Design review: a nanobody against the Runella Polymerase beta nucleotidyltransferase domain-containing protein

Target, Polymerase beta nucleotidyltransferase domain-containing protein from Runella (possibly one domain of it): MQSLTTIIQYLENSLFFQTYNLEKIGIFGSVAREEDANDLDLLIDGDPSDFKKWIQFKEKIEADLAIKVDIMFEKYADPIILYRAKKDLIYATRH
Starting binder, a nanobody of 124 residues: QVQLQESGGGLVQAGGSLRLSCATSTHSFSAYDYAWFRQAPGKEREFVAVLNWDGGKPDYANSVKNRFTISRDNAKNTVYLQMNSLKPEDTAVYYCAAFNRRGYYRLSDDSFNWGQGTQVTVSS

Folding the sequences together gives this model.
């Protein structure tokens, strides 16, 4: 339904980078491989303990794109899981 | 896994108050952060409040800030949501949720253990 190109344009045209103090948002998994996807997998360089920030980030994207969002935080991620995510990784970037 | 049971919902007039309870039966109460979410008819579930177990540092959705208070009673392993100055827009099924701190590198819908929900209806 939502294409990779549409999702990148949404993220880069939104004020997410400024609002959530991000330089880039990683996309991985089925969406990044341009396969059928049940959810949008995002890789974030942020602090997972900031629960309100990240749940509101997730909810906003889910509302706007009508897709479930799963967030992986680079901080504290298992290195093997992170390595596998990075194989598919495509970034939406600030400006 | 933590078991969660919400109670305290009901019908209340606008401007009124309710207190929701979320009883837990876990031996590992300190392993979880606790949150309240709500889902109004035809809408997606949305965040309401969170209480970090280790810091006791609550946080709130902007729509409920200064009206709702999340708290806990350690002796009863129970989390509360005090809801004041209720509005018709607060009408929803309210869910208690437990988030496993050991999985903190991911945030997804399956990161939560959910209660069954309690209905809150605010009449105008």
């Amino acid at each position: 339904m939502q294409s990779l190109t549409t999702i990148i344009q949404y993220l880069e045209n939104s004020l997410f980078f400024q609002t959530y103090n991000l330089e880039k948002i990683g996309i991985f998994g089925s969406v990044a491989r341009e396969e059928d996807a049940n959810d949008l997998d995002l890789l974030i360089d942020g602090d997972p303990s900031d629960f309100k920030k990240w749940i509101q980030f997730k909810e906003k994207i889910e509302a706007d794109l009508a897709i479930k969002v799963d967030i992986m935080f680079e901080k504290y991620a298992d290195p093997i899981i992170l390595y596998r995510a990075k194989k598919d990784l495509i970034y939406a970037t600030r400006h | 896994q933590v078991q969660l049971q919400e109670s305290g919902g009901g019908l209340v007039q606008a401007g009124g108050s309710l207190r929701l309870s979320c009883a837990t039966s876990t031996h590992s109460f300190s392993a979880y952060d606790y949150a309240w979410f709500r889902q109004a008819p035809g809408k997606e579930r949305e965040f309401v409040a969170v209480l970090n177990w280790d810091g006791g540092k609550p946080d709130y959705a902007n729509s409920v800030k200064n009206r709702f208070t999340i708290s806990r009673d350690n002796a009863k392993n129970t989390v509360y949501l005090q809801m004041n100055s209720l509005k018709p827009e607060d009408t929803a099924v309210y869910y208690c949720a437990a988030f496993n701190r050991r999985g903190y590198y991911r945030l997804s819908d399956d990161s939560f253990n959910w209660g069954q929900g309690t209905q809150v209806t605010v009449s105008s």

Every structure and effect below is computed, not measured: each substitution is judged by how a structure prediction model scores the interface with and without it, and whether any design really binds is unknown. Numbering is sequential along each chain as shown.

1. Step 1 makes the substitution L107I in CDR3 of the starting design, the first incumbent. L107 packs on the target's W54, I55 and I71, and its backbone pairs with that of I71. The change is predicted to be deleterious, so L107 stays. I107 keeps the backbone hydrogen bond but packs on F73 instead of W54 and I55, and the neighboring binder residue R106 loses its salt bridge with target D70. Both side chains are greasy and equal in size, so the likely problem is shape: isoleucine branches closer to the backbone.

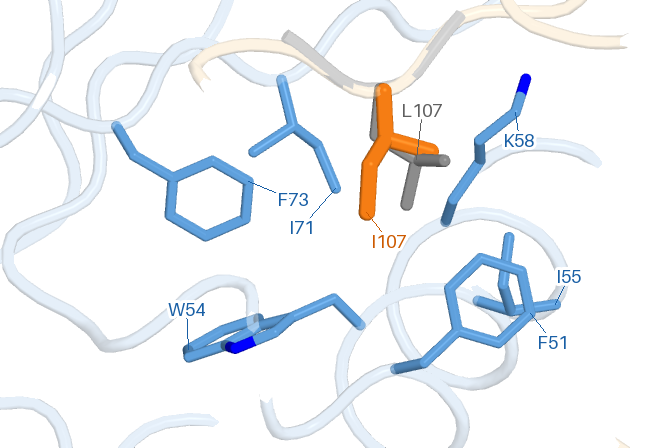
L107I in close-up, with the old side chain gray, the new one orange and target residues including W54, I55, I71 and F73 blue. Only one of the repeated predictions is pictured each time, with dashes for its possible hydrogen bonds; only those that persist from model to model count as bonds in the text.

2. Step 2 tests F112S, also in CDR3. F112 packs its aromatic ring on target residues F51 and I55. The calculation strongly disfavors the serine, and the incumbent is unchanged. The model settles on no reliable placement for the variant, so no new contacts can be read. A plausible reason is that a small polar side chain cannot replace a large ring against two hydrophobic residues.

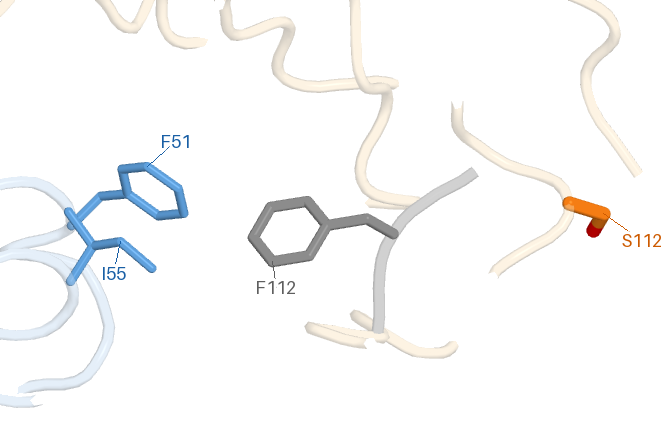
F112S laid onto the earlier design's pose, near target residues F51 and I55.

3. Step 3 combines D59T+L107V. D59, in CDR2, forms a salt bridge with target K52 and packs on it; L107 has the contacts described in step 1. Together the substitutions are predicted to be strongly deleterious, and neither is kept. The predicted complex is too uncertain to show what T59 or V107 would touch. Threonine gives up the charge that attracts K52, and valine is smaller than leucine; either loss could contribute, and the pair does not separate them.

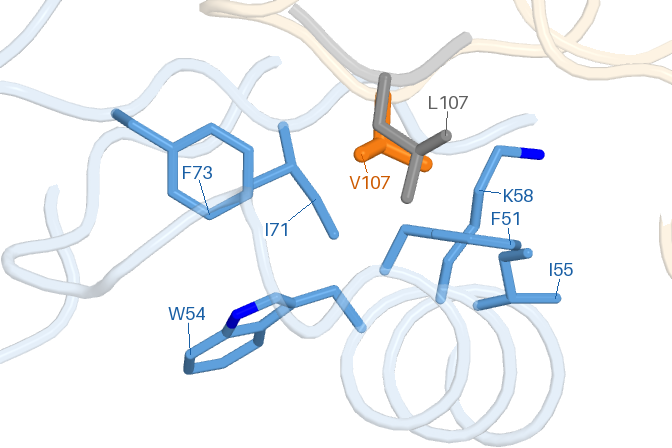
L107V in close-up, with target residues W54, I55 and I71 among those drawn.

4. Step 4 returns to position 107 alone with L107E, again replacing the leucine that sits on W54, I55 and I71. This is heavily disfavored by the calculation, and the starting design remains the incumbent. Once more the pose is not dependable enough to list contacts. The likely reason is that a negatively charged side chain is poorly suited to a hydrophobic patch.

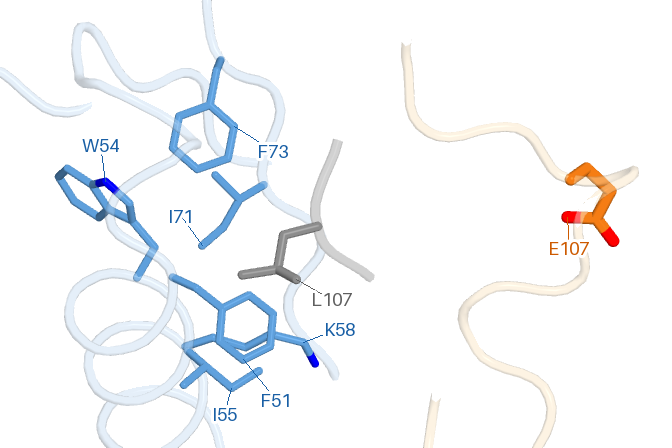
L107E laid onto the earlier design's pose, near target residues W54, I55 and I71.

5. Step 5 joins Y104R+R106Y, two CDR3 substitutions. Y104 makes only slight contact with target P48 and F73, while R106 forms a salt bridge with D70. The pair is predicted to be beneficial, and both changes are carried forward. R104 still makes only light contact, now with P48, F51 and F73. Y106 gives up the salt bridge but packs on D70 and M72, and S108 gains a hydrogen bond to D70. Less helpfully, D59 now lies near the like-charged D50 of the target. The aromatic packing of Y106 may outweigh the lost charge pair, though the two substitutions are not tested apart here.

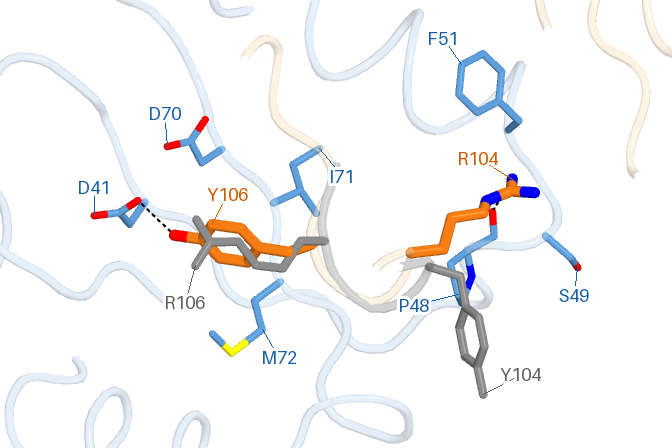
Y104R and R106Y in close-up, with target residues P48, F51, D70 and M72 among those drawn.

6. Step 6 applies D59V+S108N to the new incumbent. D59 packs on target K52 while sitting near D50; S108 packs on D70 and hydrogen-bonds to it. The combination is predicted to be strongly deleterious, and both original residues stay. No trustworthy pose emerges, so the new contacts are unknown. Valine removes the charge that complements K52, and asparagine is bulkier than serine beside D70, but the blame cannot be divided between them.

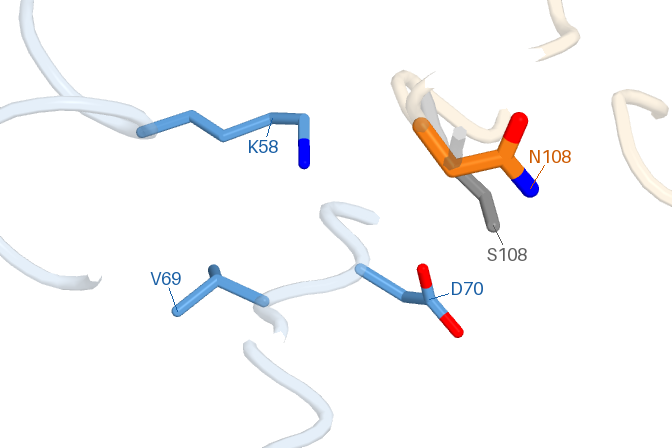
S108N in close-up, with target residues K58, V69 and D70.

7. Step 7 pairs V50I+Y106N. V50, in CDR2, packs on target F51, and Y106 packs on D70 and M72. The calculation disfavors the pair by a wide margin, leaving the incumbent as it was. The model offers no firm arrangement for I50 or N106. Asparagine lacks the aromatic ring that covers M72, which may matter, but the part played by V50I is unresolved.

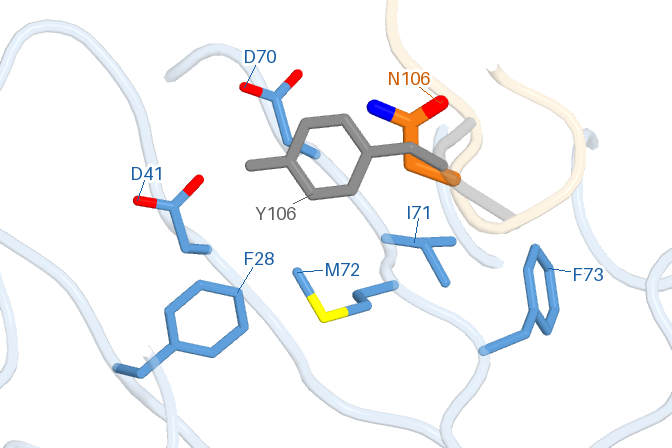
Y106N in close-up, with target residues D41, D70 and M72 among those drawn.

8. Step 8 tries Y106E by itself, again replacing the tyrosine on D70 and M72. It is predicted to be deleterious, and Y106 is retained. E106 only grazes I71, M72 and F73, and S108 loses its hydrogen bond to D70. There are small compensations: D109 packs on target K68, and D59 is no longer close to D50. The probable reason is charge, since a glutamate is repelled by the nearby acidic D70.

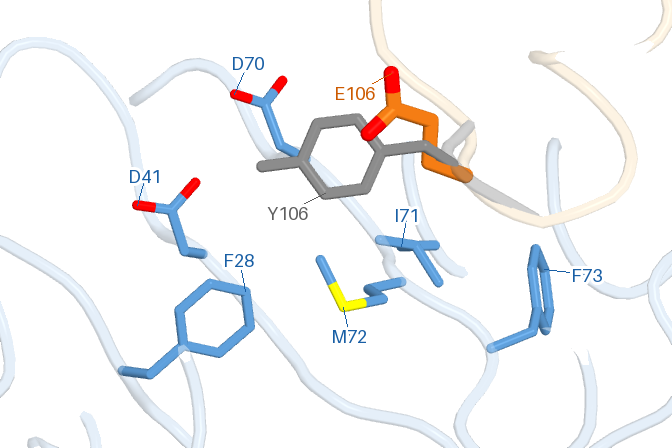
Y106E in close-up, with target residues D41, D70, I71 and M72 among those drawn.

9. Step 9 combines N52T+Y105F. N52, in CDR2, has only marginal contact with target S49. Y105, in CDR3, packs on Y76, A77 and I81 and shares a backbone hydrogen bond with F73. The result is strongly disfavored by the calculation, and neither substitution is adopted. F105 keeps all of those contacts, T52 has no steady one, and S108 loses its hydrogen bond to D70, while A35 gains packing on F51. These modest shifts do not explain so large a drop, nor do they show which substitution is responsible.

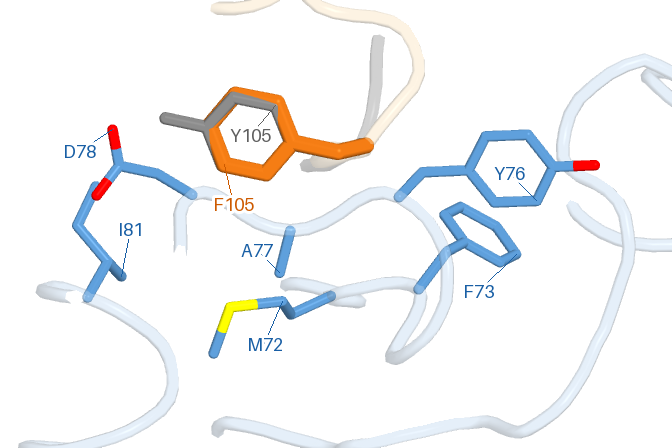
Y105F in close-up, with target residues F73, Y76, A77 and I81 among those drawn.

10. Step 10 makes the single substitution R104L. The arginine, present since step 5, lies loosely near target P48, F51 and F73. Leucine is predicted to be beneficial and joins the incumbent. L104 now packs on F51, and D59 is no longer close to D50. A hydrophobic side chain probably suits F51 better than a charged one.

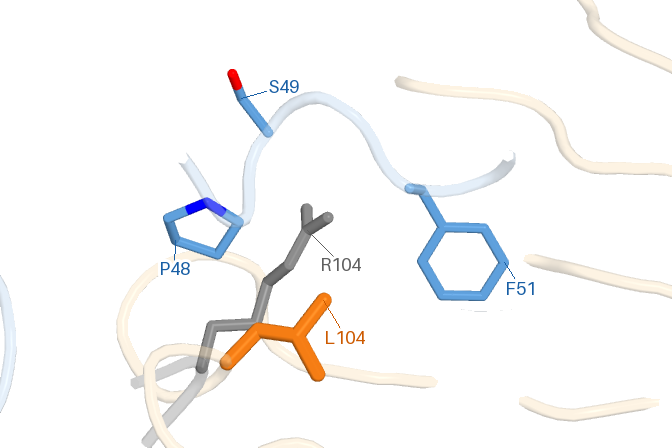
R104L in close-up, with target residues P48, S49 and F51.

11. Step 11 introduces D33G in CDR1 and P58T in CDR2. Neither D33 nor P58 has a steady contact with the target. The pair is favored by the calculation, and both changes are carried forward. G33 and T58 do not touch the target either, but other binder residues do more: A35 packs on F51, W53 on S49, and Y106 on I81. The benefit may therefore be indirect, through small shifts in the loops, but the contacts do not prove this or say which substitution matters.

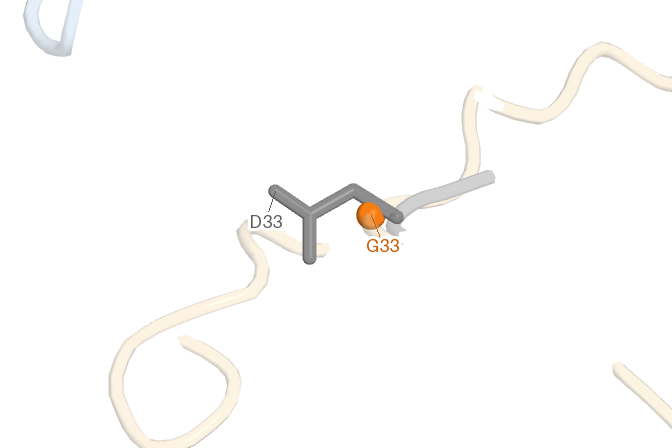
D33G in close-up, with no target residue near enough to be drawn.

12. Step 12 tests R101E+L104R, both in CDR3. R101 has no steady target contact, while L104 packs on F51. The pair is predicted to be deleterious, so R101 and L104 remain. E101 still touches nothing steadily, and R104 packs on P48 rather than F51. Y106 loses its packing on F28 and its hydrogen bond to D41, and D59 is again near D50. The loss of a hydrophobic contact with F51 is a likely contributor, in line with step 10, although R101E is not isolated.

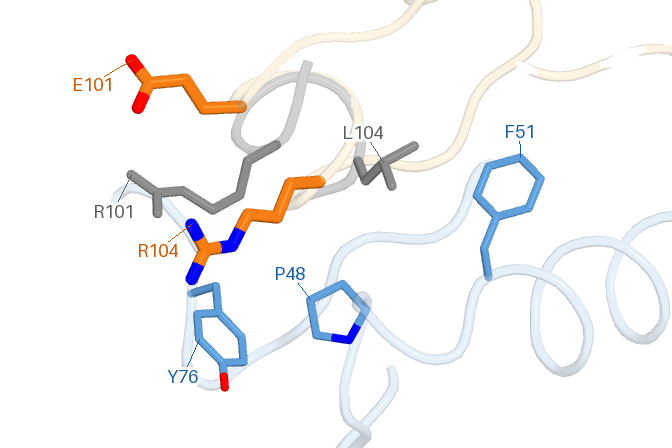
R101E and L104R in close-up, with target residues P48, F51 and Y76.

13. Step 13 changes one CDR1 residue, A35G. A35 packs its small side chain on target F51. The glycine is predicted to be strongly deleterious, and the alanine stays. G35 has no steady contact, W53 loses S49, and Y106 loses F28 and I81, although S108 regains its hydrogen bond to D70. Glycine has no side chain to pack on F51, which may start the loosening, but the size of the effect exceeds what that one contact readily explains.

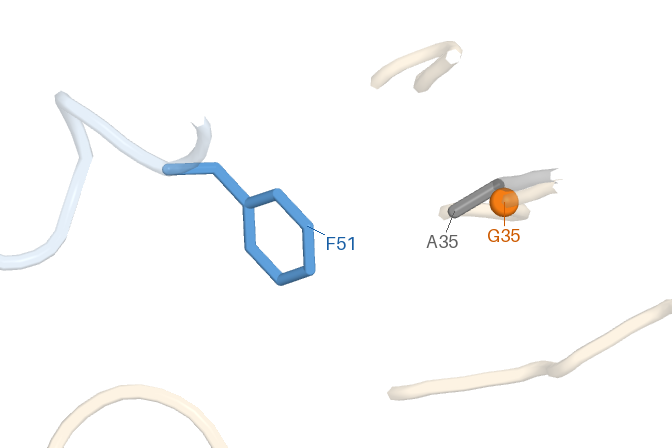
A35G in close-up, with target residue F51.

14. Step 14 combines Y106F+D109G. In the incumbent, Y106 packs on target F28, D70, I71, M72 and I81 and hydrogen-bonds to D41; D109 forms salt bridges with K58 and K68, despite E62 being close by. The pair is heavily disfavored by the calculation, and both residues are kept. Neither F106 nor G109 holds a steady target contact. Phenylalanine lacks the hydroxyl that can hydrogen-bond, and glycine lacks the charge that pairs with the lysines; their separate costs remain unknown.

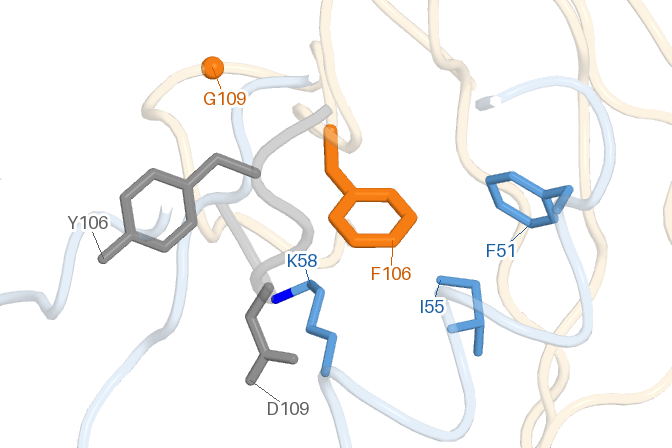
Y106F and D109G, with the old binder laid onto the new pose, near target residues F51, I55 and K58.

15. Step 15 joins N52K+F112Y. The N52 side chain hydrogen-bonds to the backbone of target S49, and F112 packs on F51 and I55. Together they are predicted to be strongly deleterious, and the incumbent stands. The modelled pose is too unsure to assign new contacts. Tyrosine keeps the ring but brings a polar hydroxyl to a hydrophobic site, which is one possible reason; the longer, charged lysine is another.

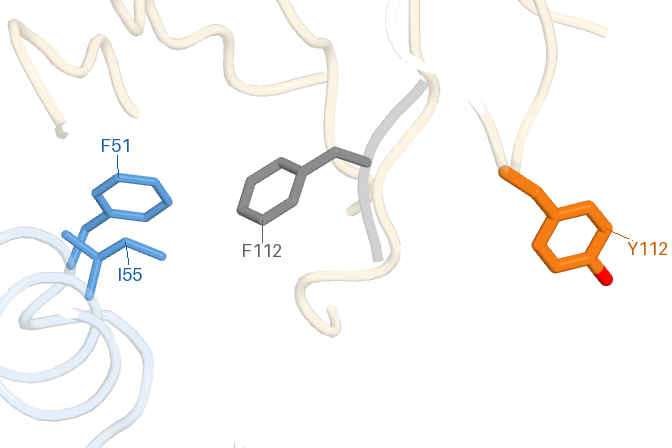
F112Y laid onto the earlier design's pose, near target residues F51 and I55.

16. Step 16 tries Y106W+S108F. Y106 has the broad contacts listed in step 14, and S108 packs on D70. The calculation strongly disfavors the pair, and neither change is kept. No credible placement is found for W106 or F108. Both new side chains are larger than the old ones, so crowding is a reasonable suspicion, but it cannot be assigned to one position.

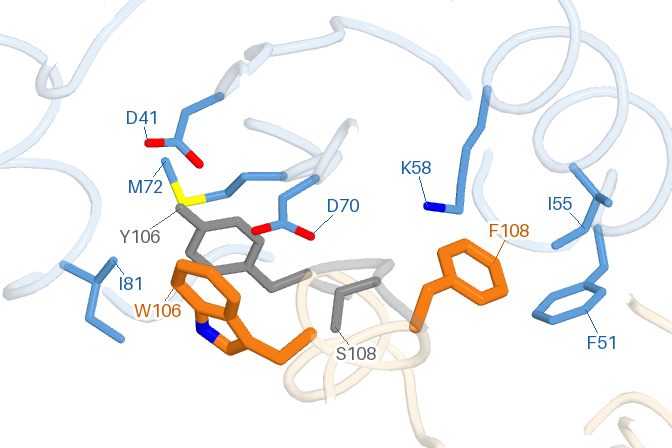
Y106W and S108F in close-up, with target residues D41, D70, M72 and I81 among those drawn.

The best design overall is therefore the incumbent from step 11, which differs from the start by Y104L, R106Y, D33G and P58T and is predicted to be far better than it: QVQLQESGGGLVQAGGSLRLSCATSTHSFSAYGYAWFRQAPGKEREFVAVLNWDGGKTDYANSVKNRFTISRDNAKNTVYLQMNSLKPEDTAVYYCAAFNRRGLYYLSDDSFNWGQGTQVTVSS

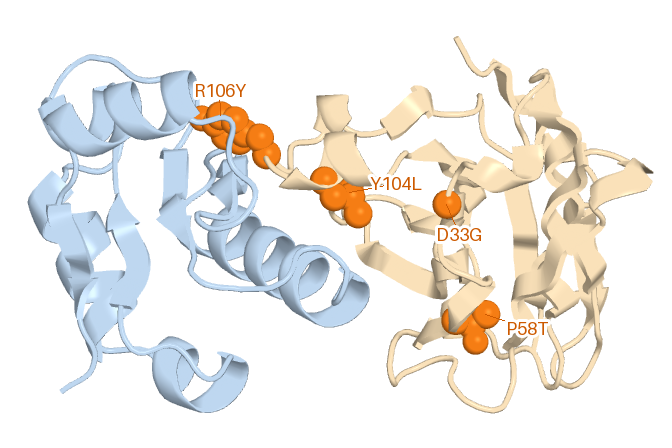
The whole final complex, target pale blue and binder pale orange, with the side chains that differ from the start as orange spheres.

What this target wants, as far as the predictions go, is a hydrophobic binder surface centered on F51 and I55, edged by well-placed polar and charged groups. F37, F47, V50, F99 and F112 all pack on F51 in the final model, though F37, F47 and F99 were never varied and V50 only in a pair. At 112 the predictions favor phenylalanine: serine alone fares far worse, and tyrosine fails in company. Position 35 needs at least alanine's small side chain rather than glycine. Position 104 favors leucine over arginine.

At 107, leucine suits W54, I55 and I71; isoleucine is worse, glutamate much worse, and valine is doubtful because it was tested only in a pair. At 106, tyrosine is the best choice seen, combining aromatic packing with a hydrogen bond to D41. Glutamate there is disfavored, while asparagine, phenylalanine and tryptophan all fail in pairs that leave their own effects uncertain.

Around the edge, acidic side chains at 59 and 109 complement K52 and the K58/K68 pair, and a small serine at 108 fits beside D70. N52 and Y105 also look worth keeping. The evidence for all five comes only from paired substitutions, so it is suggestive. The main things to avoid are charge or small polar groups against the F51/I55 surface, and added negative charge near D70.